A binder for this site on a MerR family transcriptional regulator has to cover a mostly helical surface where leucine, isoleucine and aromatic side chains lie among glutamates and aspartates. The chemical problem is to shield the nonpolar groups from water without leaving the neighbouring carboxylates buried and unpaired. The starting design is a helical minibinder of 83 residues. All structures and effects described here are model predictions, and none has been tested experimentally.

Target sequence: MTPDTSFLLIGALANQANTTKDTVRHYEQLGLLKSRKRQAGSRLYTEFHPECIERIELIKSAQAIGFTLTEIKDSLNDYYDGLLDIGEQLNMTEKKLEQVKKQQANINRMVELLTQRIDILKHMKIDHSSIPSVEDCQPSTTLSR

Starting binder sequence: MTIEEAKERALREGLEALEEALERARRSGASRRRFRRLFLRFVFFVVRVLLIIEEGEENGESDEEIIEKIAKALRQFRFLMER

The binder meets the target mainly through helix 2, with further contacts from helix 3. Each round mutates the parent sequence, meaning the best design so far, and is compared with it.

Round 1 combines V47L in helix 2 with F79R in helix 3, and the pair is predicted to reduce affinity greatly. In the parent, binder Val47 rests against target Leu58, and binder Phe79 against target Ile86 and Gln89. The variant has no reliably modelled binding mode. Leucine may crowd the first site, or arginine may be a poor substitute for an aromatic ring at the second, but the effects cannot be separated.

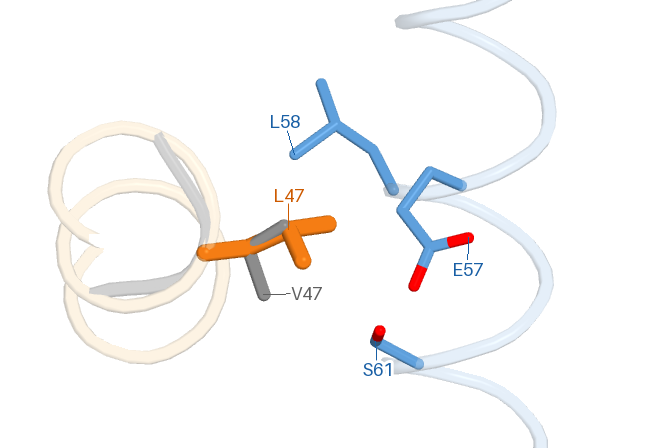
V47L overlaid on the parent pose, with the old side chain in gray, the new one in orange and target Glu57, Leu58 and Ser61 in blue. Dashes in these pictures mark polar contacts in a single prediction; some don't hold up in repeat predictions, and the text doesn't count them.

If R41N is made in helix 2, as in round 2, predicted binding is far poorer. Binder Arg41 only grazes target Asp78, so its contacts do not explain why the variant cannot be placed with confidence. One possibility is that asparagine, short, polar and a weak helix former, is ill suited to this part of the binding helix.

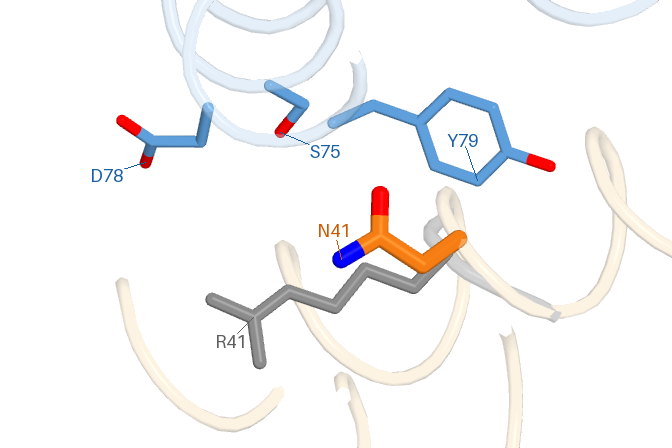
R41N overlaid on the parent pose, near target Ser75, Asp78 and Tyr79.

Round 3 introduces F44I and R48K in helix 2, a variant expected to come out far behind the parent sequence. Binder Phe44 nestles among target Leu58, Ser75, Leu76 and Tyr79. Binder Arg48 forms a salt bridge with target Glu54, and both hydrogen-bonds to and lies against Tyr79. No dependable complex emerges for the variant. Hydrophobicity and charge are conserved, which suggests that the shape of the ring, the guanidinium group or both is important.

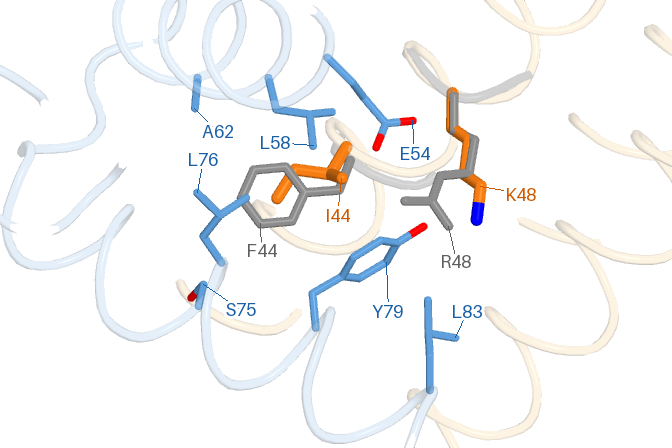
F44I and R48K overlaid on the parent pose, with target Glu54, Leu58, Ser75, Leu76 and Tyr79.

In round 4, R48M with L51P is computed to be a strongly affinity-reducing change. Methionine cannot reproduce the salt bridge from binder Arg48 to target Glu54, while proline replaces a leucine that leans on target Glu57. Lacking a backbone amide hydrogen, proline may also distort helix 2. Either mutation could account for the loss of a well-defined complex.

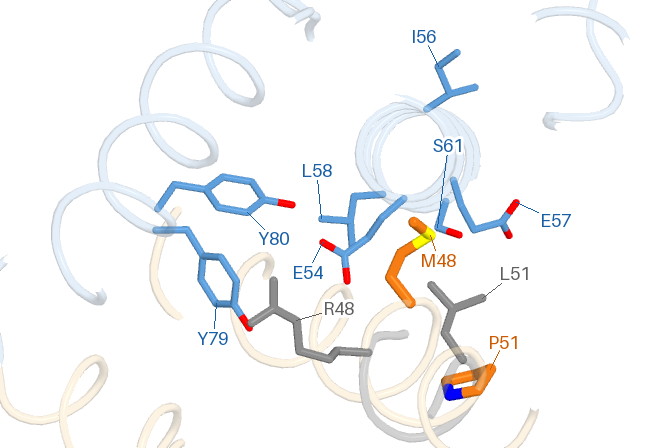
R48M and L51P overlaid on the parent pose, with target Glu54, Glu57, Leu58 and Tyr79.

With R37H and E54R, both in helix 2, binding in round 5 is predicted to be better. Binder Arg37 hardly reaches target Ser75, whereas histidine fits against Ser75 and Asp78 and hydrogen-bonds to both. Binder position 54 has no persistent target contact before or after, although its charge reversal may suit an acidic surface. In helix 3, Leu80 gains target Leu83 and Ile86, while Phe79 loses target Gln89. Neither mutation can be credited alone, and both are carried forward.

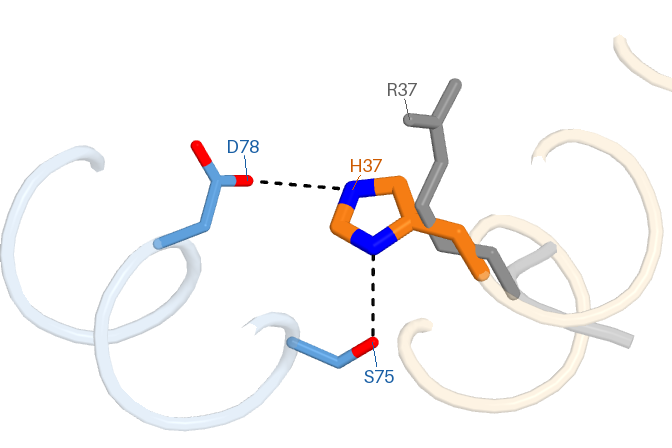
R37H beside target Ser75 and Asp78.

If L80I, the helix 3 mutation of round 6, is tested, it should come out level with the parent sequence. Isoleucine keeps the contacts with target Tyr79, Gly82 and Leu83 but gives up Ile86. Meanwhile, binder Arg83 reaches target Gly82 and hydrogen-bonds to the backbone of Asp78. These small changes may offset each other, and leucine is retained.

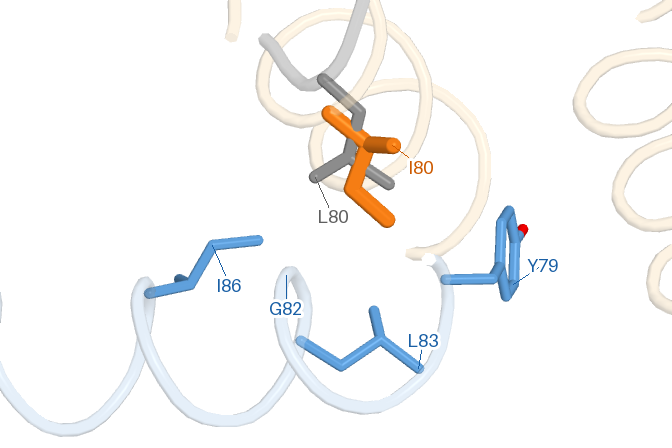
L80I among target Tyr79, Gly82, Leu83 and Ile86.

For the modelled complex, E55R in round 7 is an affinity-enhancing change. Binder Glu55, in helix 2, makes no lasting contact, and arginine only brushes target Ile53 and Glu54. So light a contact is unlikely to explain the gain. More plausibly, exchanging a negative charge for a positive one improves the electrostatics near the target's glutamates. E55R joins the parent sequence.

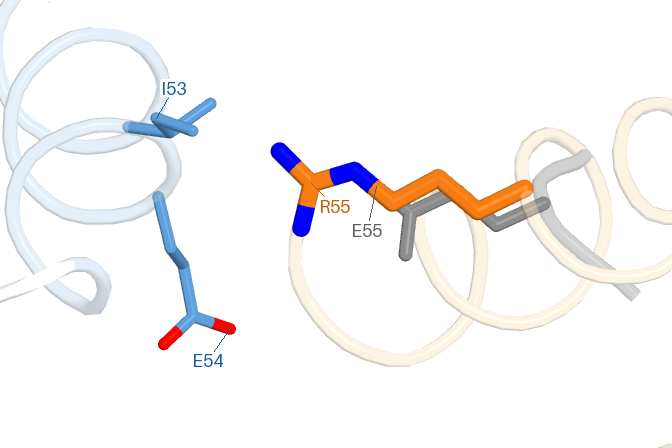
E55R near target Ile53 and Glu54.

When R41V and E57R are made in helix 2 in round 8, binding is expected to be better. Binder Arg41, which by now forms a salt bridge with target Asp78, gives way to a valine lying against target Tyr79, and binder Arg48 recovers its hydrogen bond to that tyrosine. Binder position 57 stays out of regular contact but turns from acidic to basic. Either packing or charge could be responsible. Read alongside R41N, the result suggests that position 41 can do without arginine and accepts a small nonpolar group more readily than an amide, though the backgrounds differ. Both mutations are kept.

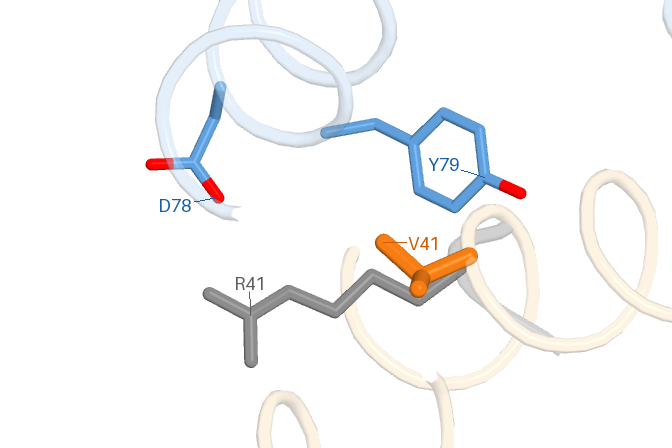
R41V beside target Asp78 and Tyr79.

Round 9 pairs F39L with R48H in helix 2, and the variant should fall far behind the parent sequence. It removes the binder ring that meets target Phe67, along with the arginine that links target Glu54 and Tyr79, and its position on the target becomes uncertain. Histidine, shorter and mostly neutral, probably cannot maintain the salt bridge, but the lost aromatic contact may matter as much.

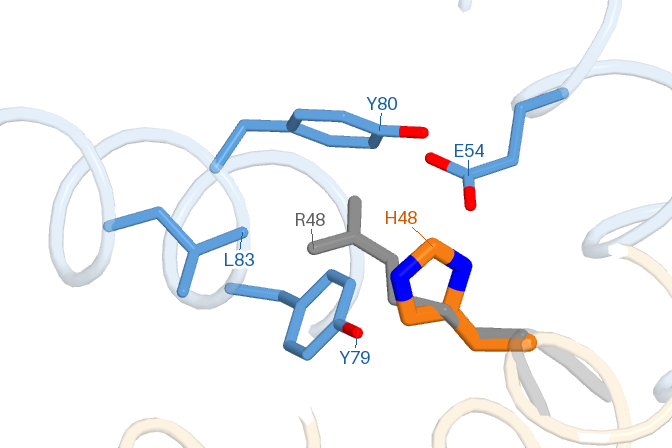
R48H overlaid on the parent pose, with target Glu54, Tyr79, Tyr80 and Leu83.

In round 10, R33T with H37N is predicted to be affinity-neutral. Threonine gives up the salt bridge between binder Arg33 and target Asp74. Asparagine, a turn further along helix 2, preserves the hydrogen bonds to target Ser75 and Asp78 without histidine's packing. Binder Arg36 gains packing against target Glu71, while binder Leu40 loses target Ile72. The Asp74 bridge thus appears dispensable, and hydrogen bonding may suffice at position 37. Neither mutation is adopted.

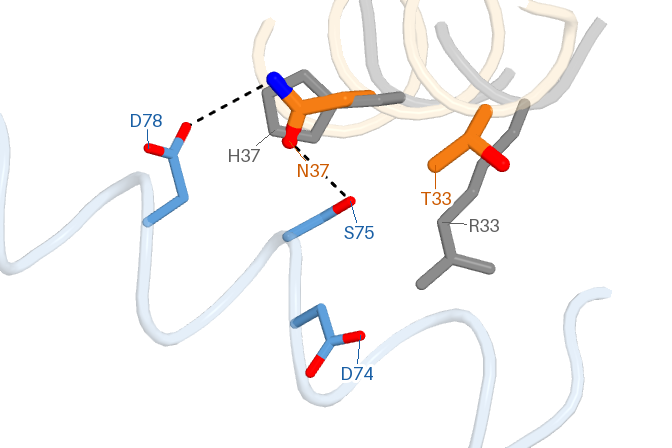
H37N and R33T with target Asp74, Ser75 and Asp78.

If L40W and R83K are made, as in round 11, modelled binding is much poorer. In the parent, binder Leu40 in helix 2 fits between target Phe67, Ile72 and Ser75, and the binder's terminal Arg83 pairs with target Asp78. The variant finds no convincing binding mode. Because lysine conserves the charge, crowding by the large indole is the likelier cause, although it is not tested alone.

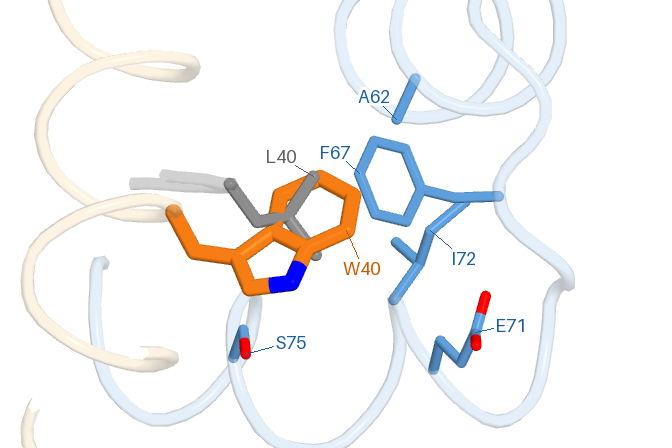
L40W with target Ala62, Phe67, Glu71, Ile72 and Ser75.

Round 12 brings R33I and R48E into helix 2, and the result is expected to trail the parent sequence by a wide margin. Binder Glu48 still hydrogen-bonds to target Tyr79, but puts a negative charge next to target Glu54. Isoleucine drops the bridge to target Asp74, and binder Gln76 and Phe79 both lose target Ile86. New contacts, including a salt bridge from binder Arg54 to target Glu57, do not compensate. Since losing the Asp74 bridge is tolerated in round 10, repulsion at position 48 is the more plausible explanation.

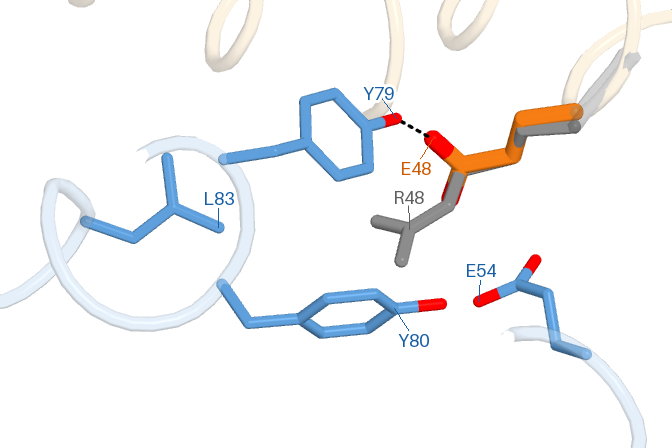
R48E with target Glu54, Tyr79, Tyr80 and Leu83.

In round 13, Q76R in helix 3 with R83E at the C-terminus is computed to lower affinity sharply. Binder Gln76 touches target Leu83 and Ile86; arginine keeps Leu83 but trades Ile86 for a hydrogen bond to the backbone of target Leu84. Binder Glu83 loses the salt bridge to target Asp78. Although binder Arg48 gains target Leu83, it no longer hydrogen-bonds to Tyr79, and binder Val41 and Phe79 part from target Tyr79 and Ile86, respectively. This wider loosening may underlie the decline, but cannot be assigned to either mutation.

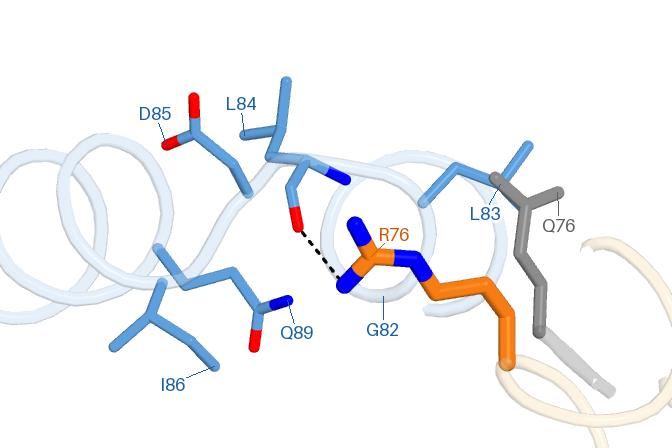
Q76R near target Leu83, Leu84, Asp85 and Ile86.

With V47M and R55L in helix 2, round 14 gives far poorer predicted binding. Methionine retains valine's contact with target Leu58 and extends to Ser61, while leucine loses the light contact with target Ile53 and Glu54. Binder Arg54 gains a salt bridge to target Glu57, and binder Gln76 loses target Ile86. These contacts do not readily explain so large a drop. Extra bulk at position 47, also present in round 1, or the removal of a positive charge may contribute.

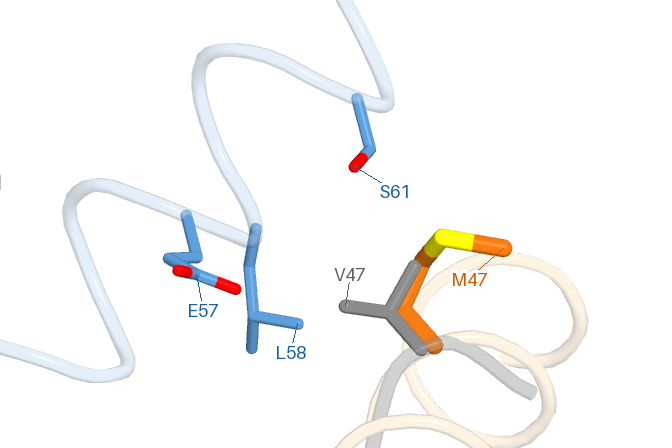
V47M beside target Glu57, Leu58 and Ser61.

If R36Y and L40Y of round 15 are tested together, they should come out far behind the parent sequence. Both binder residues lie in helix 2 against target Phe67, with Arg36 also pairing with target Glu71 and Leu40 touching target Ile72 and Ser75. The variant cannot be positioned reliably. Rigid phenol rings on successive turns may overfill this region, and tyrosine cannot replace the salt bridge.

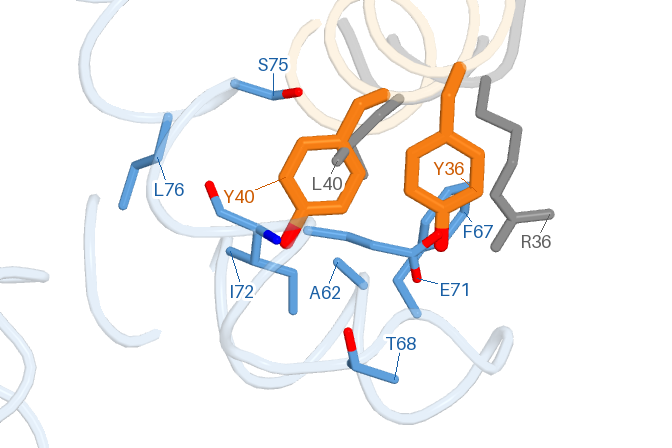
L40Y and R36Y overlaid on the parent pose, with target Phe67, Glu71, Ile72 and Ser75.

In round 16, F39M alone is predicted to be a strongly affinity-reducing change. Binder Phe39 in helix 2 lies against target Phe67, whereas methionine holds no stable contact. The binder shifts on the target, and its Arg33 loses the bridge to target Asp74. The aromatic pairing probably helps set the binder's orientation, which is also consistent with the result for the variant containing F39L.

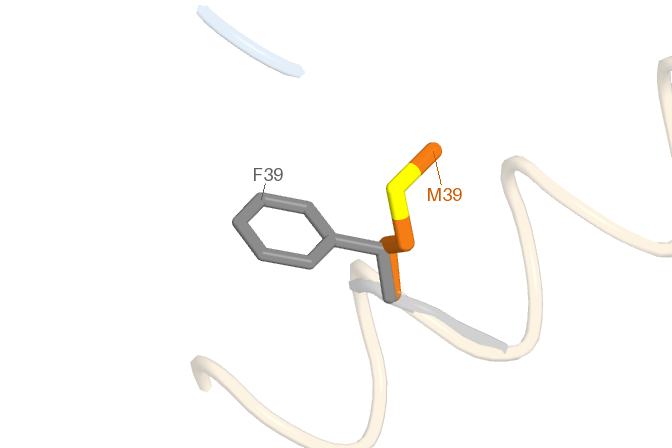
F39M, with the parent binder overlaid on the variant's pose.

The best design overall is that of round 8. It carries R37H, R41V, E54R, E55R and E57R, and is predicted to bind far better than the starting design.

Final binder sequence: MTIEEAKERALREGLEALEEALERARRSGASRRRFRHLFLVFVFFVVRVLLIIRRGRENGESDEEIIEKIAKALRQFRFLMER

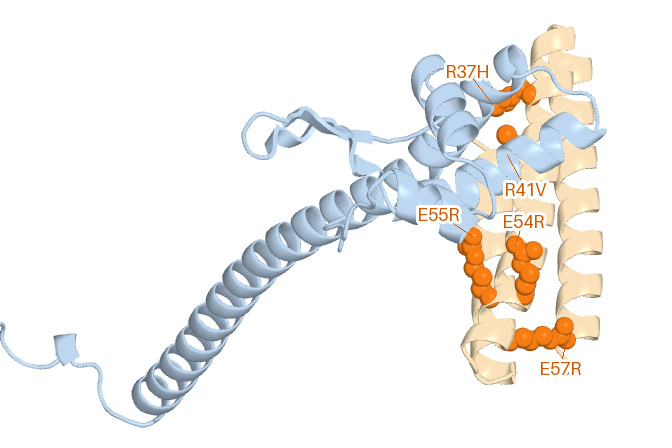
The final complex, with the target in pale blue, the binder in pale orange and side chains that differ from the start as orange spheres.

For this target, the predictions favor a closely fitted nonpolar face on binder helix 2. It has aromatic rings at position 39, against target Phe67, and position 44, among target Leu58, Leu76 and Tyr79. Modestly sized aliphatic residues at binder positions 40, 41, 43, 47 and 51 complete the face. In helix 3, Gln76, Phe79 and either leucine or isoleucine at position 80 cover the target's surface from Tyr79 to Ile86.

Around this core, the predictions favor partners for the target's acids: binder Arg48 for target Glu54 and nearby Tyr79, binder Arg36 for target Glu71, and histidine or asparagine at position 37 for target Ser75 and Asp78. They also favor arginine over glutamate at binder position 55, and possibly at 54 and 57, despite little direct contact. They disfavor methionine at position 39 and asparagine at 41. Less certainly, because the evidence comes from paired mutations, they argue against replacing binder Phe44, Arg48 or Phe79, enlarging positions 40 or 47, placing proline in helix 2, or reversing the charge of the terminal arginine.